# Design review: a nanobody against a Flavobacteriaceae ester cyclase

The target was an ester cyclase from Flavobacteriaceae, or possibly one domain of it.

Target sequence: MKQLQNKEIIKEMYDVILNRKEKDKANKYIDNEYLPKFNDVNKTLFESFPDILFEIEKIYSDNDNIVTFYNWAGTHTSDYRNIAATGKNIKVKGVSVYVLEDGKVINSKAMPDKLMFFQQLGLIPEDLLEKMMKSQ

Starting nanobody, numbered sequentially rather than by an antibody scheme: QVQLQESGGGLVQAGGSLRLSCAASGSISRFYNGGWYRQAPGKEREFVAAILSDGSTIYADSVKGRFTISRDNAKNTVYLQMNSLKPEDTAVYYCAVRGRRPSEPEYWGQGTQVTVSS

Co-folded model of the target and the binder:
Amino acid sequence: MKQLQNKEIIKEMYDVILNRKEKDKANKYIDNEYLPKFNDVNKTLFESFPDILFEIEKIYSDNDNIVTFYNWAGTHTSDYRNIAATGKNIKVKGVSVYVLEDGKVINSKAMPDKLMFFQQLGLIPEDLLEKMMKSQ
Amino acid sequence: QVQLQESGGGLVQAGGSLRLSCAASGSISRFYNGGWYRQAPGKEREFVAAILSDGSTIYADSVKGRFTISRDNAKNTVYLQMNSLKPEDTAVYYCAVRGRRPSEPEYWGQGTQVTVSS
């Protein structure tokens, strides 16, 4: 029951908060003390990829921990840190872990495939590893 | 299945204006965004503008302030108003739509030529 409820909470958070960006509803899913950190972590990504959408491929539960395997896609239309907007459409895979307490996220960690991200932006050659292995 | 048809391209002098239209053969309200891309000869296709399902708009820096994207859901049409055109805007302009799942644009038009003479 608790694990099923937590999975549905995370699925709904992805839809309402991450995809629809209904920030005024965030305290339904995210603990108020954690919310500023949650927003800060995602701010740059949402600013650089305003059309970003997430999709959960697989979701796992272990007590109060929820693990999502996801995709996201978006268009790089604004600077990302010191990387000028490239205009490229990209699709990135990742894993996130969420810790819930009383049905709300109190901590999270995202582990996106950063190599895939930078390769699709054209900043890392797709054959970089092959070239490095060949030179050694 | 959705088909997109662009129109409104042509030859225009620098400083002039054109309005591109993209008519869809199916409802575009189920798509997350409608957008415009362009490709000049010998160059890669680049993003121009998009309008999201919530009506918010996104522009490439090179066109910001000069181009305006809009949508008419009743007519199933996305528009690109292009003002203060420059020779650098010369390209084939493509309409594209993306659904609500994370993906590249799902459907593309065949393109309409815009040529800006100096």

Every structure and binding outcome described here came from computational prediction, not from measurement.

## 1. Lysine in place of Arg101 and glutamate in place of Pro102

Putting lysine in place of Arg101 and glutamate in place of Pro102, both in the binder's CDR3 loop, was predicted to be damaging. Neither this mutant nor the starting design, which served as the first baseline, could be placed reliably on the target. Contacts therefore offered no explanation, and neither mutation could be blamed alone.

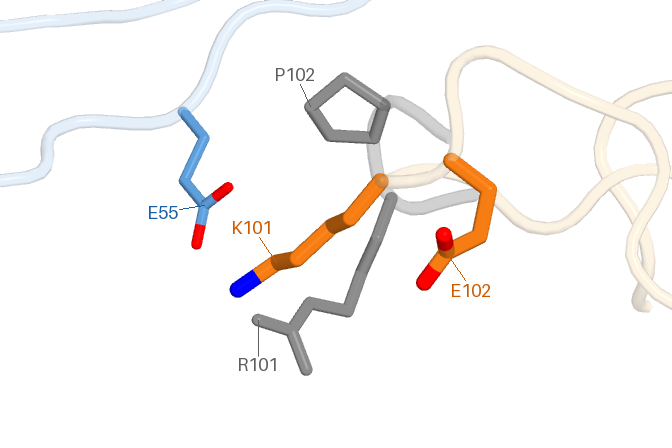
Lysine in place of Arg101 and glutamate in place of Pro102 near target Glu55, with the old binder laid onto the new pose, old side chains in gray, new ones in orange and target residues in blue. These views use one predicted model apiece and draw its polar contacts as dashes; a bond that most other predictions lack is treated as absent in the text.

## 2. Isoleucine in place of Arg98

Isoleucine in place of Arg98, in CDR3, was predicted to be damaging. It exchanged a long, positively charged side chain for a branched hydrocarbon, but the binding position was uncertain before and after, so no particular interaction could be implicated.

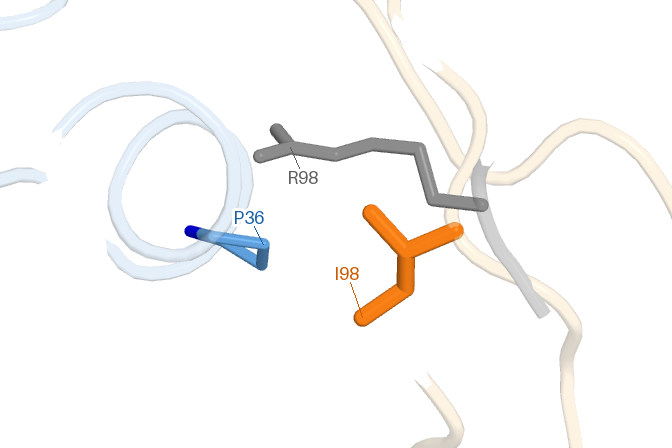
Isoleucine in place of Arg98, with target Pro36 and the old binder laid onto the new pose.

## 3. Valine in place of Arg98

With valine in place of Arg98, the predicted effect was again damaging, and no dependable complex emerged. Two aliphatic replacements had now fared worse than arginine, suggesting that its charge or reach mattered here.

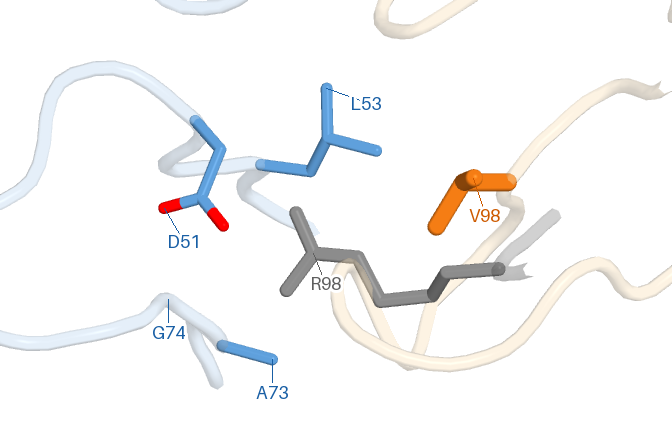
Valine in place of Arg98, with target Asp51, Leu53, Ala73 and Gly74.

## 4. Arginine in place of Ser103

The mutant carrying arginine in place of Ser103 had a damaging predicted outcome. It added bulk and positive charge to CDR3 where a small hydroxyl side chain had been. With neither design settled on the target, the cause remained open.

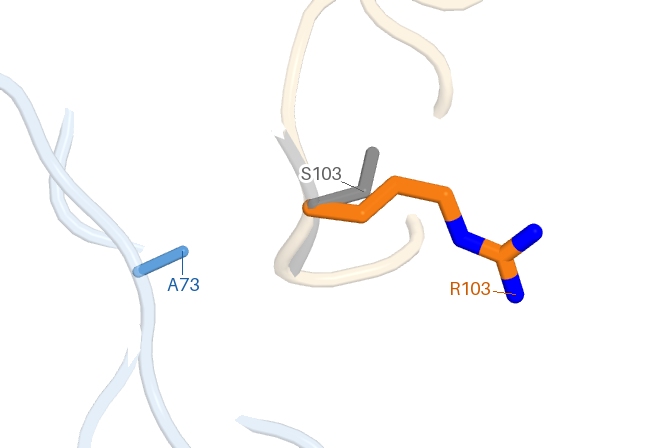
Arginine in place of Ser103, with target Ala73.

## 5. Tyrosine in place of Pro105

Tyrosine in place of Pro105, late in CDR3, was predicted to be damaging. Removing proline's backbone constraint may have loosened the loop, although there were no trustworthy contacts against which to check that idea.

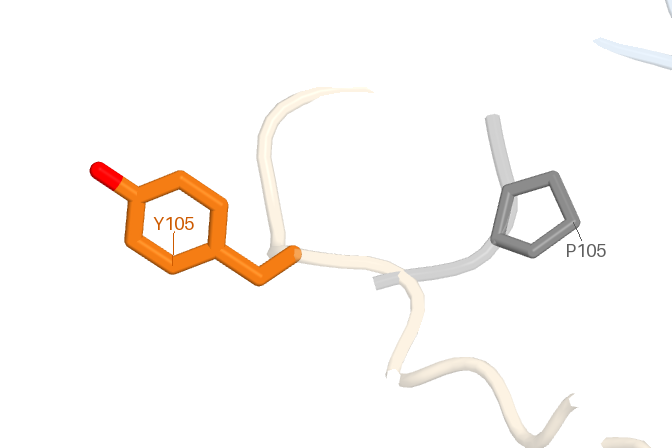
Tyrosine in place of Pro105, with the old binder laid onto the new pose and no target residue close enough to draw.

## 6. Leucine in place of Tyr32

In CDR1, leucine in place of Tyr32 was predicted to be damaging. The mutation kept hydrophobic character but gave up a flat ring and its hydroxyl. The binder's placement stayed unresolved, leaving it unclear which loss mattered.

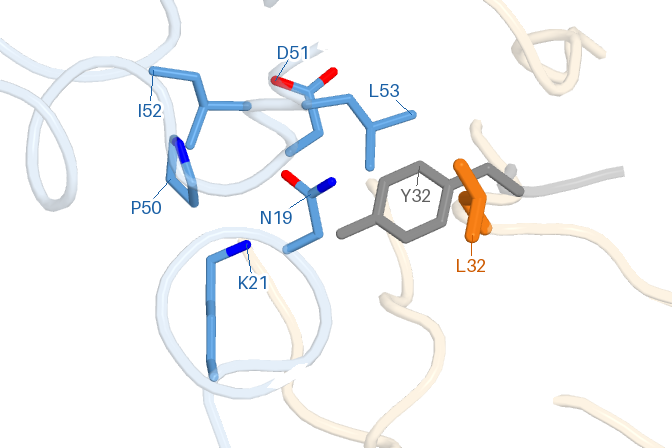
Leucine in place of Tyr32, with target residues including Asn19, Asp51 and Leu53.

## 7. Glutamate in place of Arg101

Reversing a CDR3 charge, with glutamate in place of Arg101, was predicted to be damaging. A preference for positive charge here was one possible reading, but neither design gave a credible interface to support it.

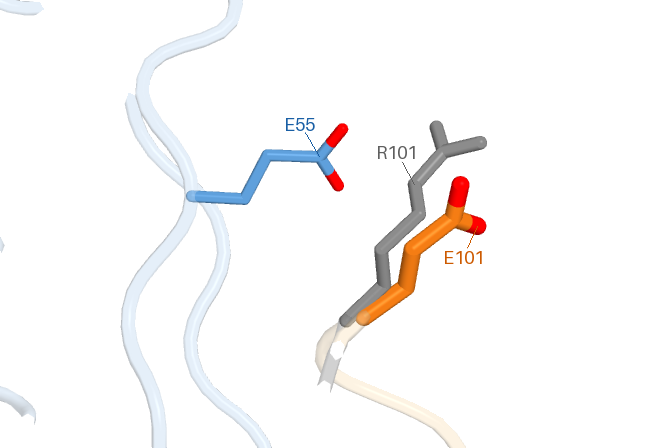
Glutamate in place of Arg101, with target Glu55.

## 8. Threonine in place of Pro102 and aspartate in place of Pro105

Threonine in place of Pro102, together with aspartate in place of Pro105, was predicted to be damaging. CDR3 lost both prolines and gained a negative charge. These effects could not be separated, and the binding mode was still undefined. The starting design remained the baseline.

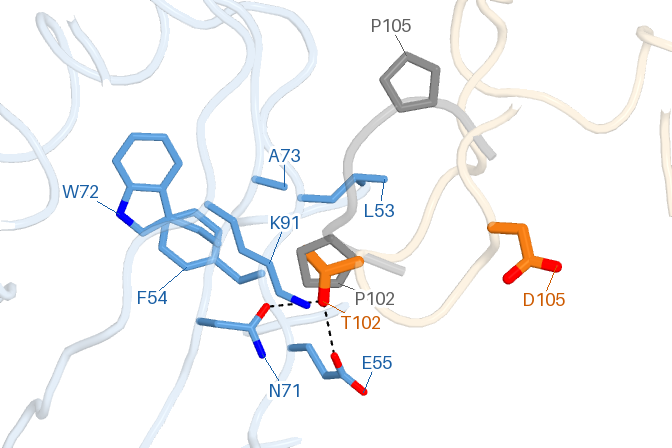
Threonine in place of Pro102 and aspartate in place of Pro105, with target residues including Leu53, Glu55, Asn71 and Lys91.

## 9. Arginine in place of Gly99 and tryptophan in place of Arg100

Arginine in place of Gly99, together with tryptophan in place of Arg100, was predicted to be advantageous, and this CDR3 double mutant became the baseline. For the first time, the binder took up a well-defined position. Its Trp100 lay against target Arg20 and Leu53, while its Arg99 only grazed Leu53.

A broad indole ring can cover a leucine and stack against an arginine, which made tryptophan a plausible anchor. However, replacing glycine could also have stiffened the loop, so the gain belonged to the pair.

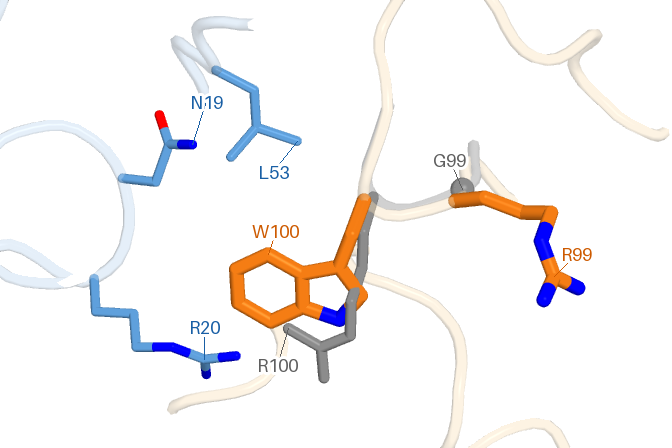
Arginine in place of Gly99 and tryptophan in place of Arg100, with target Asn19, Arg20 and Leu53.

## 10. Histidine in place of Arg98

Histidine in place of Arg98 was predicted to be severely damaging. In the baseline, this arginine formed a salt bridge with target Asp51, whereas the mutant had no reliable placement. Histidine, shorter and mostly uncharged, probably could not sustain that interaction. Together with the isoleucine and valine results, this pointed to a need for a long, positively charged hydrogen-bond donor.

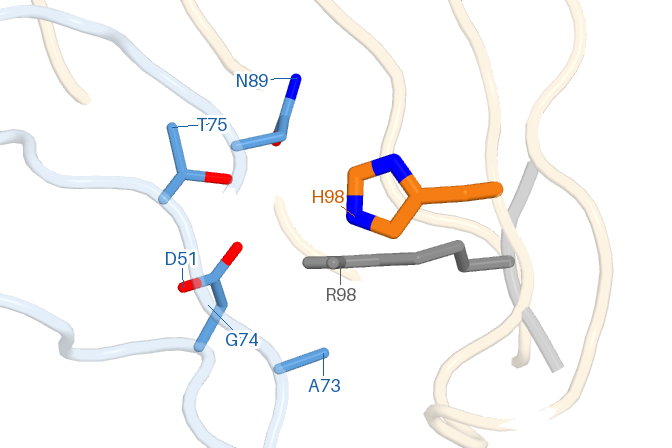
Histidine in place of Arg98, with target residues including Asp51, Thr75 and Asn89.

## 11. Alanine in place of Ile58 and proline in place of Ser103

Combining alanine in place of Ile58, in CDR2, with proline in place of Ser103, in CDR3, was predicted to be highly damaging. Ile58 had rested against target Pro50, Asp51 and Thr77, and Ser103 had hydrogen-bonded to target Glu55, including through a backbone bond.

The mutant lost its defined binding mode. Alanine offered less packing surface, and proline had neither a hydroxyl nor a backbone amide hydrogen, so either mutation could have been responsible.

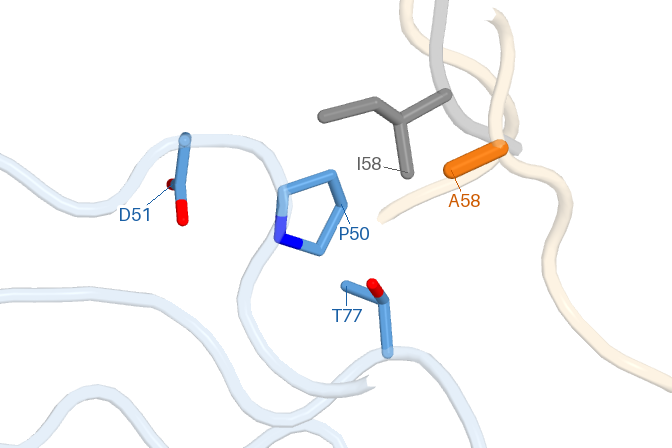
Alanine in place of Ile58, with target Pro50, Asp51 and Thr77.

## 12. Tyrosine in place of Ile58

For tyrosine in place of Ile58, the predicted effect was strongly damaging. Isoleucine's packing against target Pro50, Asp51 and Thr77 gave way to an uncertain complex. The longer, rigid aromatic side chain probably fitted poorly on a patch that had accommodated a compact, branched one.

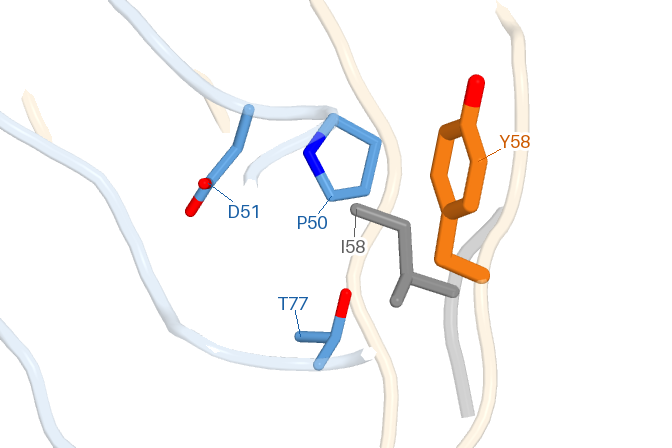
Tyrosine in place of Ile58, with target Pro50, Asp51 and Thr77.

## 13. Histidine in place of Tyr32

Histidine in place of Tyr32 was predicted to be advantageous and was carried forward. Like tyrosine, it sat against target Asp51 and Leu53. Elsewhere, binder Pro102 gained contact with target Asn71, while binder Arg101 lost its salt bridge to target Glu55.

A smaller polar ring may have suited this partly acidic, partly hydrophobic surface while keeping the flat shape that leucine had lacked. The unchanged local partners did not themselves explain the gain.

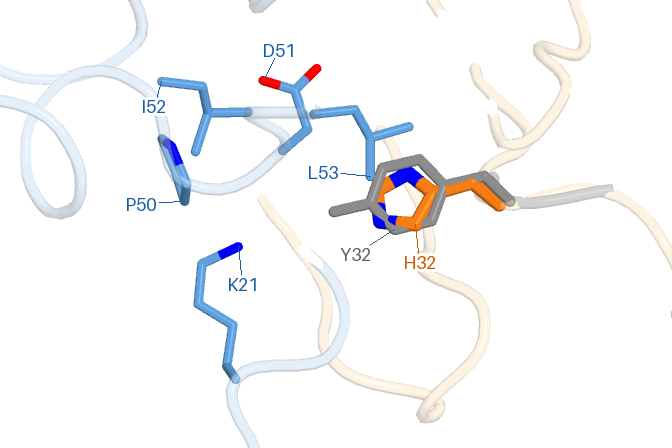
Histidine in place of Tyr32, with target residues including Pro50, Asp51 and Leu53.

## 14. Serine in place of Arg30

With serine in place of Arg30, in CDR1, the predicted effect was advantageous, and the mutant became the baseline. Neither residue made a persistent contact with the target, but the salt bridge between binder Arg101 and target Glu55 returned. The benefit was presumably indirect, perhaps arising from a change in loop shape or charge distribution.

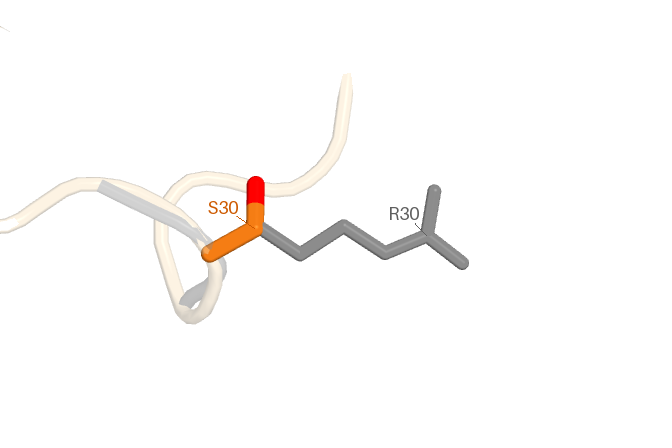
Serine in place of Arg30, with no target residue close enough to draw.

## 15. Threonine in place of His32

Threonine in place of His32 was predicted to be severely damaging. Histidine had covered target Asp51 and Leu53, and without it the binder could no longer be positioned with confidence. Short, branched threonine probably could not span the same surface. Taken with the leucine mutant, this suggested that position 32 favored a flat ring.

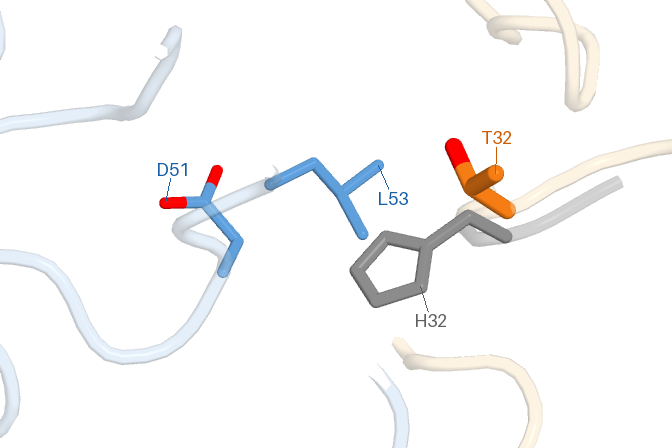
Threonine in place of His32, with target Asp51 and Leu53 and the mutant laid onto the earlier design's pose.

## 16. Alanine in place of Ile58

On its own, alanine in place of Ile58 was predicted to be highly damaging. In this baseline, isoleucine contacted target Pro50 and Thr77, and trimming it to a methyl group left no convincing complex.

This mutation might therefore have sufficed to explain mutant 11, leaving the effect of proline at 103 unknown. With both alanine and tyrosine disfavored, position 58 appeared to need a close match in size and shape.

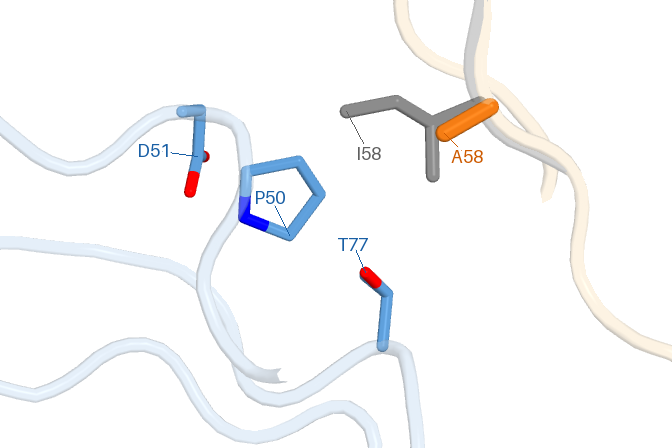
Alanine in place of Ile58, with target Pro50, Asp51 and Thr77 and the mutant laid onto the earlier design's pose.

## 17. Glutamine in place of Asn33

In CDR1, glutamine in place of Asn33 was predicted to be advantageous and joined the baseline. Both amides only brushed target Asp51, but binder Ile58 regained its packing against that residue. The extra methylene may have adjusted how the neighboring loops sat, since the direct contact offered little explanation.

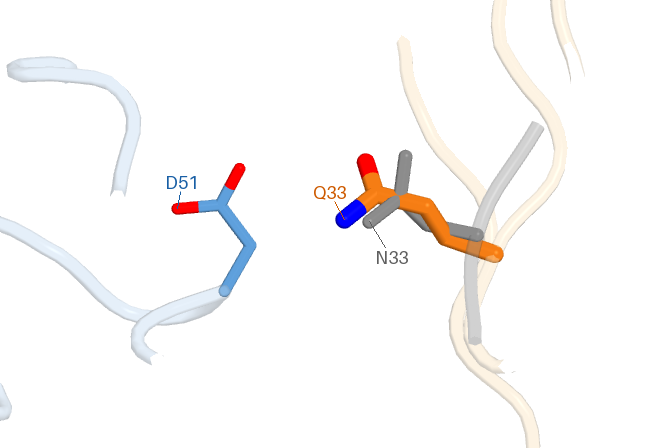
Glutamine in place of Asn33, with target Asp51.

## 18. Tyrosine in place of Trp100

Putting tyrosine in place of Trp100 was predicted to be strongly damaging. Tryptophan had spanned target Asn19 and Arg20, in a helix, and Leu53, in a strand, whereas the mutant had no settled position. Aromatic character alone was apparently insufficient, and the larger indole may have been needed to bridge the two elements.

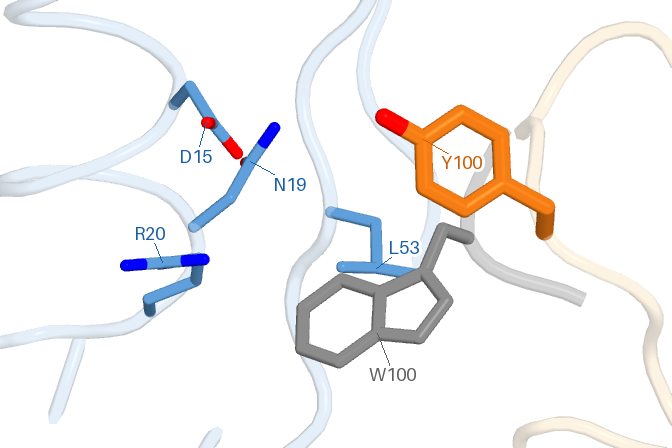
Tyrosine in place of Trp100, with target Asp15, Asn19, Arg20 and Leu53.

## The final design and what the target favors

The best design was mutant 17, whose accumulated mutations were predicted to be highly advantageous over the start and gave a confidently modelled interface. It carried serine in place of Arg30, histidine in place of Tyr32, glutamine in place of Asn33, arginine in place of Gly99 and tryptophan in place of Arg100.

Final sequence: QVQLQESGGGLVQAGGSLRLSCAASGSISSFHQGGWYRQAPGKEREFVAAILSDGSTIYADSVKGRFTISRDNAKNTVYLQMNSLKPEDTAVYYCAVRRWRPSEPEYWGQGTQVTVSS

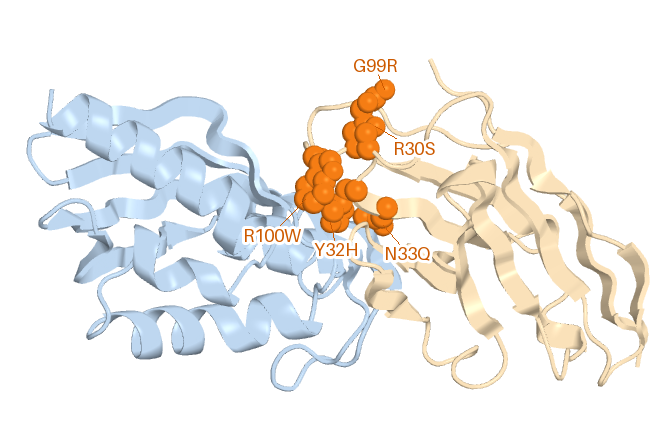
The whole final complex, with the target in pale blue, the binder in pale orange and side chains that differ from the start as orange spheres.

The predictions favored a binder that covered the target from Pro50 to Glu55 and reached the adjacent helix and strands. Four binder positions had the clearest preferences. Position 100 favored tryptophan against target Asn19, Arg20 and Leu53, and position 32 a ring, preferably histidine, against target Asp51 and Leu53. Position 58 favored a medium-sized, branched isoleucine against target Pro50, Asp51 and Thr77. Position 98 favored arginine, which paired with target Asp51 in an earlier baseline and hydrogen-bonded to target Asn89 in the final design.

The rest of the CDR3 contact appeared worth preserving, on weaker evidence. Binder Arg101 and Ser103 engaged target Glu55 through a salt bridge and hydrogen bonds, respectively. Binder Pro102 lay against target Leu53, Glu55 and Ala73 and made a backbone hydrogen bond to target Lys91. Other contacts were never tested: framework Tyr37 with target Asn89, framework Phe47 with target Thr75 and Thr77, and CDR2 Leu52 with target Asp51.

At the edge of the interface, the predictions favored serine at binder position 30 and glutamine at 33. They argued against a smaller ring at 100, a side chain without a ring at 32, a tiny or bulky aromatic residue at 58, and shorter, uncharged replacements for Arg98.